Designing a minibinder for a Paracoccaceae phage tail protein

The target is a phage tail protein from Paracoccaceae, possibly a single domain of it: MKFVLVQSPTVWWPVTVRVPDDATPGKMSEQKLKVQFVIRDRDQTLDRQEEYAALETERERLAFEEDDMVSIIRGWDGVVDGNGNPVPFSEEMLRAAWKKAWFRLGVNLALQEILLGKEAQTGN

The starting binder is: MTEEDFLRLKRKLFKRFEENLDDDEALDEIQEKLDRLFYFFFINIYEYSDDLKEDYLEEMKEVDDSMS

Backbone model:
């Protein structure tokens, strides 16, 4: 019997990005994609926590937060450009998408579901 | 932070977000607080850092206070 060690397990998870609907003030349009997340174990998370806590400036913290979130995203599916053409995943394109607050919020909500869903109680 | 605290603060920030959809400066500020709230939750999911606890309380004090 062989033990299979997975150093960086990943999961594909649905992400919904909600953006204001240009045609209907106060209404949100939903844009759906899938994102591949790296799932950190407890030790990996605590190591990052120690690094983050040691940072001295707000500029360092903001950079660390973006870099850390970018580091745990390994792929996407269903991202298109303004002409409807697929945008292949790359770190460059991920950082471009990360500049969009609605995209960050969608990703953050999805990661919350993963983390709290595994603990059972995301819908409270 | 606790899950209960996270969900409470998230709800307050979402309400402000919905109330300020036409104010770009307000939305930028709210989005910064949301980004930080989610990240504090993620990085503390297993164990709450004593060092980050004071930063969190100060960062979120205005959101958590019931002046809203």
């Amino acid at each position: 019997m062989k033990f299979v060690l997975v150093q960086s397990p990943t999961v594909w998870w649905p992400v919904t990005v909600r953006v204001p609907d240009d045609a209907t003030p106060g209404k949100m349009s939903e844009q759906k994609l899938k994102v591949q997340f790296v799932i950190r174990d407890r030790d990996q998370t605590l190591d990052r926590q120690e690094e983050y806590a040691a940072l001295e400036t707000e500029r360092e913290r903001l950079a660390f937060e973006e870099d850390d979130m970018v580091s745990i995203i390994r792929g996407w599916d269903g991202v298109v450009d303004g002409n409807g053409n697929p945008v292949p995943f790359s770190e460059e394109m991920l950082r471009a998408a990360w500049k969009k607050a609605w995209f960050r919020l969608g990703v953050n909500l999805a990661l919350q579901e993963i983390l709290l869903g595994k603990e059972a109680q995301t819908g409270n | 932070m606790t899950e209960e605290d996270f969900l409470r603060l998230k709800r307050k920030l979402f309400k402000r977000f919905e109330e300020n959809l036409d104010d770009d400066e307000a939305l930028d500020e709210i989005q910064e607080k949301l980004d930080r709230l989610f990240y504090f939750f993620f990085i503390n999911i297993y164990e709450y850092s004593d060092d980050l606890k004071e930063d969190y309380l100060e960062e979120m004090k205005e959101v958590d206070d019931s002046m809203s």

All structures and binding changes here are computed by a model, not measured.

1. How would Q31N + I43E change the binder's engagement with the target? Prediction: It weakens engagement greatly, with no reliable bound arrangement. In the starting binder, Gln31 rests on target Ala101, while Ile43 lies against target Arg48 and Gln49. Trading a hydrophobic side chain for a charged one may be costly there, but the substitutions cannot be judged separately.

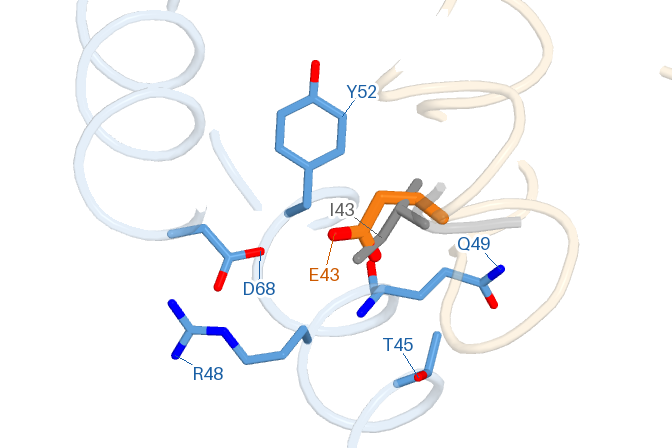
I43E laid onto the starting pose near target Arg48, Gln49 and Tyr52, with the old side chain gray, the new one orange and target residues blue. Dashes in these pictures mark polar contacts in a single prediction; the text counts only contacts that most of the models share.

2. How does D35S + E47R change affinity for the target? Prediction: It probably lowers it. Binder Asp35 forms a salt bridge with target Arg104, and binder Glu47 with target Arg42. Both bridges disappear. Ser35 hydrogen-bonds to target Asn108 and Arg47 leans on target Leu46 and Gln49, but these contacts apparently do not repay the lost charge pairing.

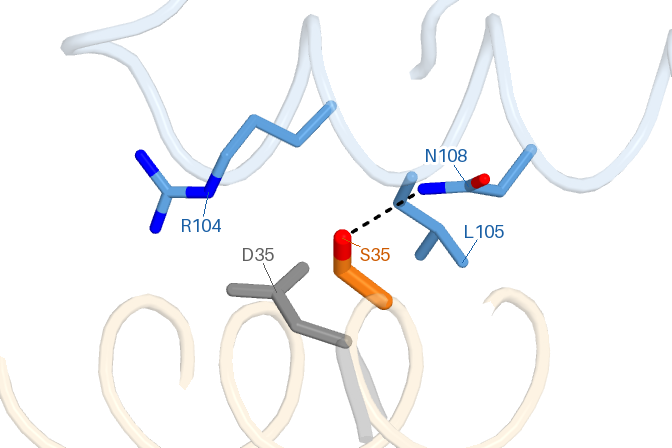
D35S beside target Arg104, Leu105 and Asn108.

3. In which direction does affinity move with Q31Y + S49T? Prediction: Upward. Binder Gln31 touches only target Ala101, whereas Tyr31 also covers Trp102 and Leu105, a hydrophobic patch suited to a ring. Thr49 keeps the serine's contact with target Gln49. Nearby, binder Phe17 reaches target Met28, and binder Glu18 pairs with target Arg18. Tyrosine seems the likelier contributor, though it is not tested alone. This variant becomes the current lead.

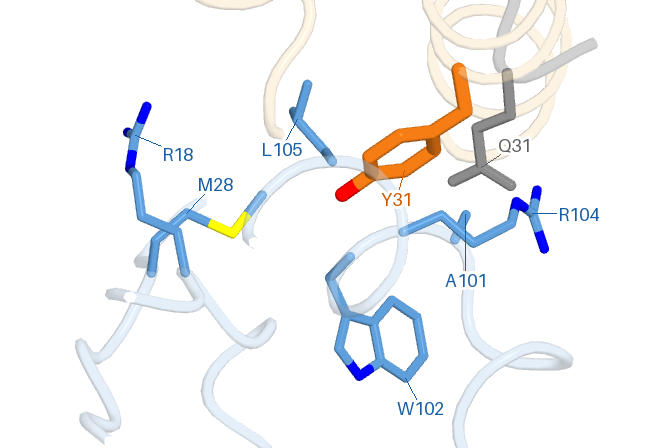
Q31Y with target Ala101, Trp102, Leu105, Arg18 and Met28.

4. Say we engineer R36K + Y39F + I43L into the current lead: gain, loss or no real change in binding? Prediction: No real change. Binder Lys36 preserves the arginine's salt bridges to target Glu58 and Glu65. Phe39 gives up a hydrogen bond to target Asp68 but stays nestled against Tyr52 and Phe64. Leu43 keeps the backbone hydrogen bond to target Gln49. The essential chemistry seems preserved, and the current lead stays.

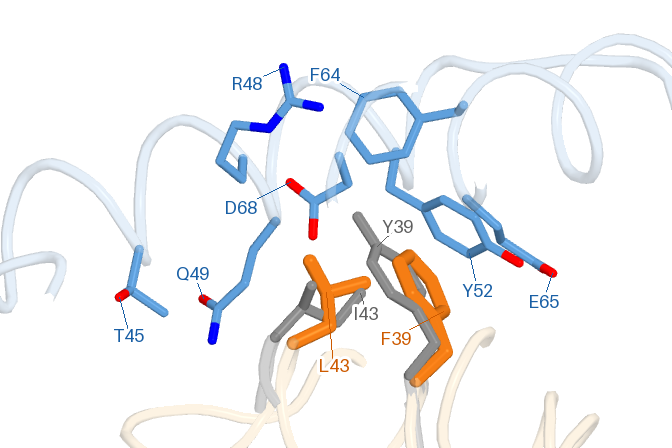
Y39F and I43L among target Gln49, Tyr52, Phe64 and Asp68.

5. Can you tell whether F14L + L34I + L52D damages the interface? Prediction: Binding likely suffers severely, and the model cannot place the binder with confidence. In the current lead, Phe14 and Leu34 both press on target Leu105, and Leu52 meets target Tyr52 and Ala53. Aspartate would bring charge into that last, nonpolar contact, a plausible problem, although reshaping the other side chains may also matter.

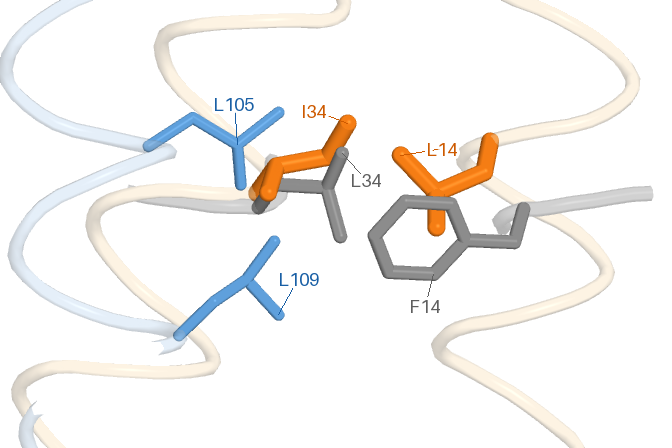
F14L and L34I near target Leu105 and Leu109.

6. Is binding diminished in the D5E + Y39F variant? Prediction: No, it is about the same. Binder position 5 makes no lasting target contact with either side chain, so this mostly probes the hydroxyl of binder Tyr39. Phenylalanine loses the hydrogen bond to target Asp68 and the contact with Met69, but still sits among Tyr52, Phe64, Glu65 and Asp68. The ring appears to do the work. Neither substitution is kept.

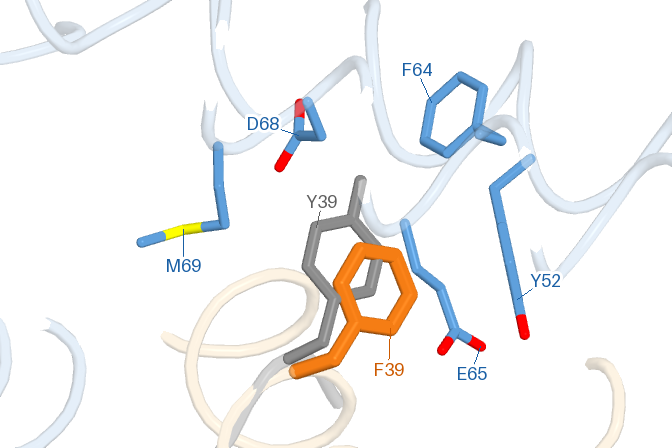
Y39F with target Tyr52, Phe64, Glu65, Asp68 and Met69.

7. How would F14M + N44G change engagement with the target? Prediction: It leaves engagement essentially unchanged. Binder Met14 holds on to target Leu105 but not Leu109, and Gly44 only grazes target Gln49, to which the asparagine hydrogen-bonds. New packing, from binder Phe17 onto target Leu105 and binder Phe41 onto target Gln112 and Leu115, may compensate. The current lead is retained.

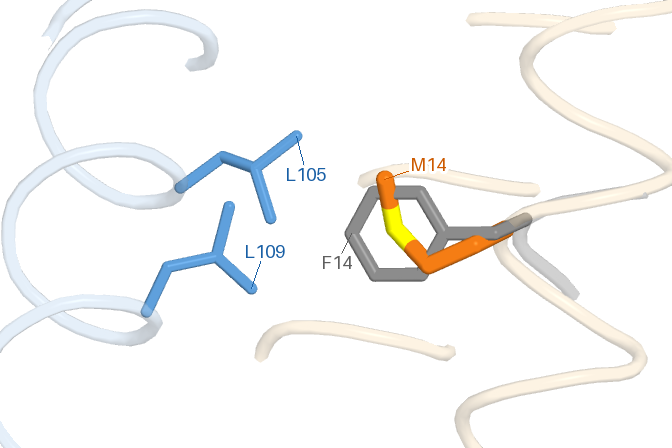
F14M beside target Leu105 and Leu109.

8. How does F6Y + Y31F + Y46F change affinity? Prediction: It probably lowers it. Binder Tyr6 adds a hydrogen bond to target Gln112, and Phe31 and Phe46 keep their predecessors' packing partners, so the direct contacts do not explain the decline. However, binder Phe17 and Leu21 both leave target Met28. The neighboring Tyr31 hydroxyl might help organize this edge of the interface, but that is tentative.

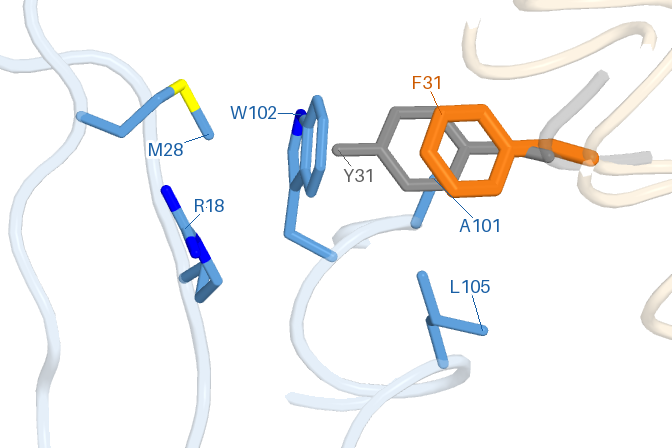
Y31F with target Met28, Ala101, Trp102 and Leu105.

9. Which way does affinity move with L21S + R36G + F38D? Prediction: Sharply downward, with no dependable model of the complex. In the current lead, Leu21 covers target Gly26 and Met28, Arg36 pairs with target Glu58 and Glu65, and Phe38 lies across target Leu105, Asn108, Leu109 and Gln112. The variant strips away hydrophobic bulk and a positive charge, and puts an acid opposite leucines. Any of these could be responsible.

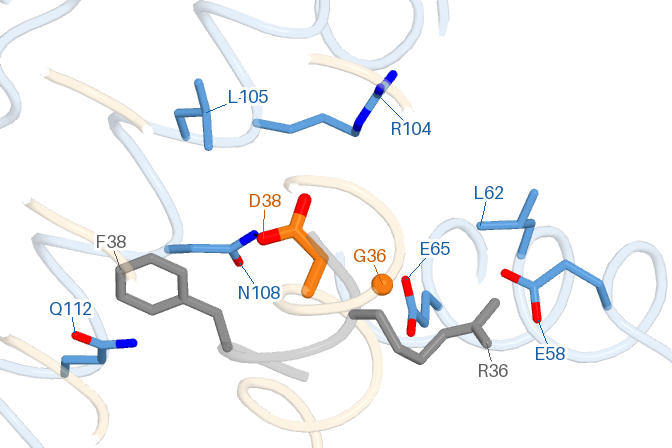
F38D and R36G near target Glu58, Glu65, Leu105 and Asn108.

10. Say we introduce F6S + E47D: gain, loss or no real change? Prediction: A large loss. Binder Ser6 no longer reaches target Gln112 as the phenylalanine does. Asp47 hydrogen-bonds to target Gln49 but loses the glutamate's salt bridge to Arg42, perhaps because it is shorter. The binder also shifts, bringing its Arg36 close to the like-charged target Arg61. The shift cannot be assigned to either substitution.

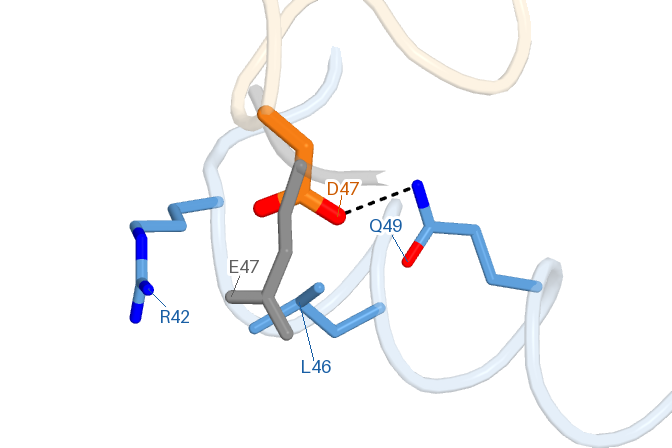
E47D with target Arg42, Leu46 and Gln49.

11. Would L21Y + F38L + T49H damage the interface? Prediction: Yes, binding likely suffers badly, and no convincing bound structure emerges. Leucine may cover less of the target surface from Leu105 to Gln112 than binder Phe38 does. Equally, larger side chains may fit poorly where binder Leu21 meets target Gly26 and Met28, or where binder Thr49 meets target Gln49.

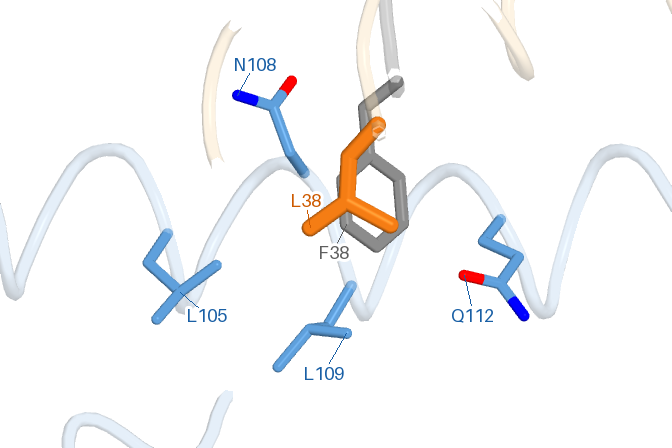
F38L facing target Leu105, Asn108, Leu109 and Gln112.

12. Is binding diminished in the D35G + N44M + Y56S variant? Prediction: Yes, greatly, and the binder's placement becomes uncertain. Glycine removes the acid that pairs with target Arg104 and may destabilize the binder's second helix. Methionine cannot reproduce binder Asn44's side-chain hydrogen bonding at target Gln49, though glycine is tolerated there in variant 7. Binder Tyr56 has no steady target contact, so any effect of replacing it is probably indirect.

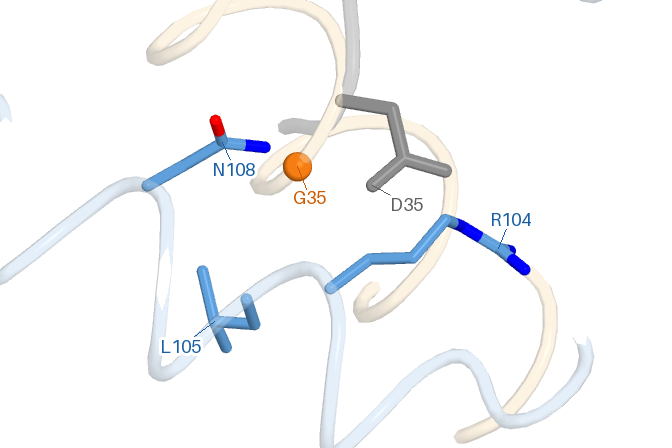
D35G near target Arg104, Leu105 and Asn108.

13. How would R36K + D55H change engagement? Prediction: It leaves engagement much as it is. Binder Lys36 again bridges to target Glu58 and Glu65, suggesting that either positive side chain serves. His55 touches target Arg61, whereas Asp55 has no steady partner in the current lead, but this brings no clear benefit. Neither substitution is carried forward.

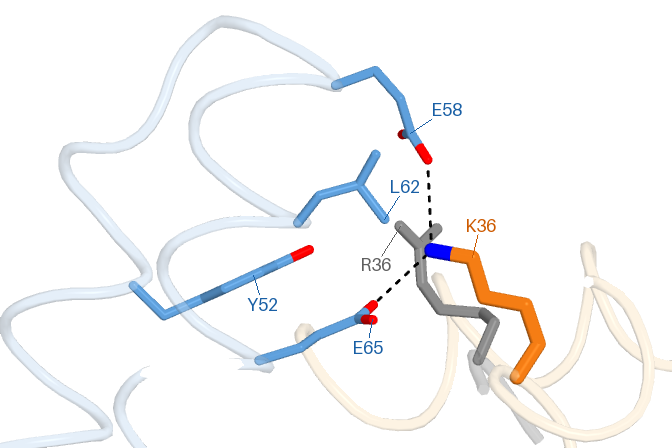
R36K with target Tyr52, Glu58, Leu62 and Glu65.

14. How does F14M + Y39F + Y46F change affinity? Prediction: It probably raises it. Binder Met14 stays on target Leu105, joined by binder Phe17, and Phe39 keeps most of the tyrosine's packing. Phe46 loses the tyrosine's contacts with target Asp41, Arg42 and Thr45, while the same binder loop engages target Gln49 through Ile45 and the Asn44 backbone. Each substitution has already appeared in a variant with no predicted gain, so the benefit may depend on the combination. This becomes the current lead.

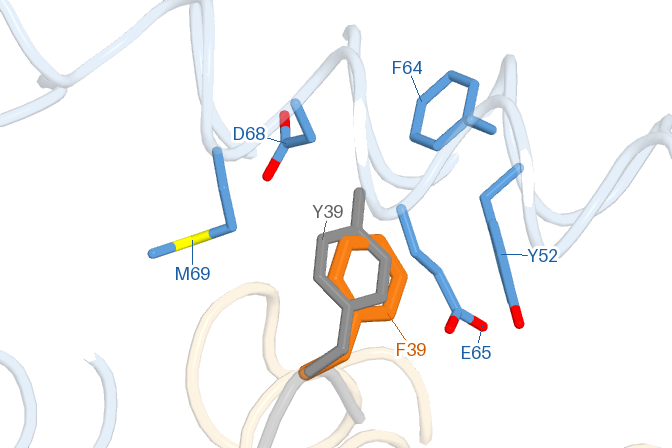
Y39F among target Tyr52, Phe64, Glu65, Asp68 and Met69.

15. In which direction does affinity move with I43L + L52M? Prediction: Downward. Binder Leu43 keeps the backbone hydrogen bond to target Gln49 but packs against Arg48 and Gln49 instead of Tyr52. Met52 still touches target Tyr52, and binder Arg36 loses its packing on target Glu65. Since I43L is tolerated in variant 4, the methionine or the changed background may be the cause. The current lead stands.

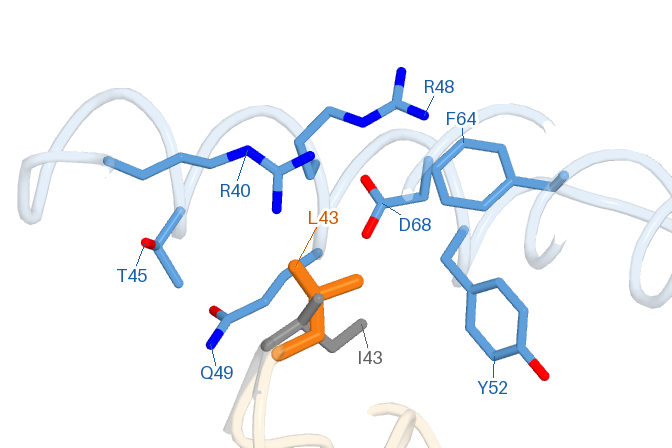
I43L with target Arg48, Gln49 and Tyr52.

16. Say we build in D35E + I45V: gain, loss or no real change? Prediction: Loss. Binder Glu35 preserves the salt bridge to target Arg104, but the smaller Val45 gives up the isoleucine's contacts with target Gln49 and Tyr52 and merely brushes Thr45. Binder Met14 also slips off target Leu105. Lost packing is a plausible cause, though the longer acid may contribute. Neither substitution is kept.

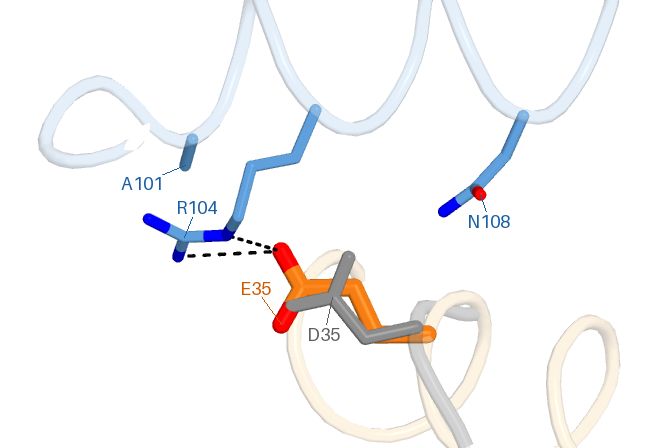
D35E beside target Ala101, Arg104 and Asn108.

The best design overall is variant 14, carrying F14M + Q31Y + Y39F + Y46F + S49T. It is predicted to bind far better than the starting design, with a confidently modelled interface: MTEEDFLRLKRKLMKRFEENLDDDEALDEIYEKLDRLFFFFFINIFEYTDDLKEDYLEEMKEVDDSMS

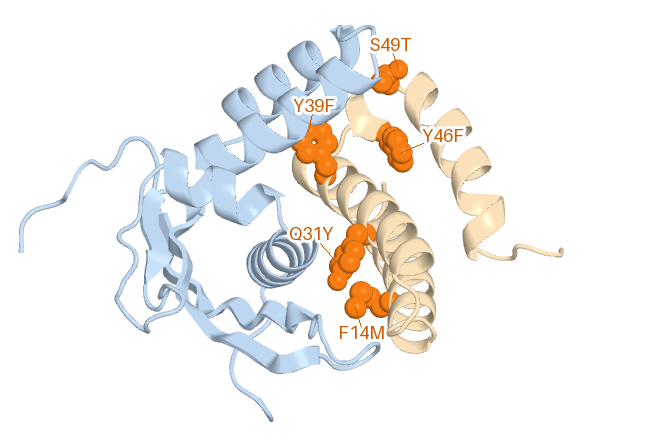
The final complex, with the target pale blue, the binder pale orange and the side chains that differ from the start as orange spheres.

For this target, the predictions favor a broad hydrophobic face centered on the binder's second helix. Binder Tyr31 covers target Ala101, Trp102 and Leu105, while binder Phe38 and Phe42 line the target helix from Leu105 to Leu115, although Phe42 is never varied. Binder position 39 takes either phenylalanine or tyrosine against target Tyr52 and Phe64, and position 14 takes methionine or phenylalanine against target Leu105. Binder Ile43, Ile45 and Leu52 gather around target Tyr52, and binder Leu21 meets target Gly26 and Met28.

Around this core, the predictions favor matched charges: aspartate at binder position 35 for target Arg104, and arginine or lysine at 36 for target Glu58 and Glu65. Glutamate at binder position 47 also fares better than the alternatives tried, although its bridge to target Arg42 is absent from the final model.

The predictions argue against acids at hydrophobic binder positions 38, 43 and 52, glycine at 35 or 36, and smaller side chains at 6, 38 and 45. These cautions are inferences, since each comes from variants with more than one substitution.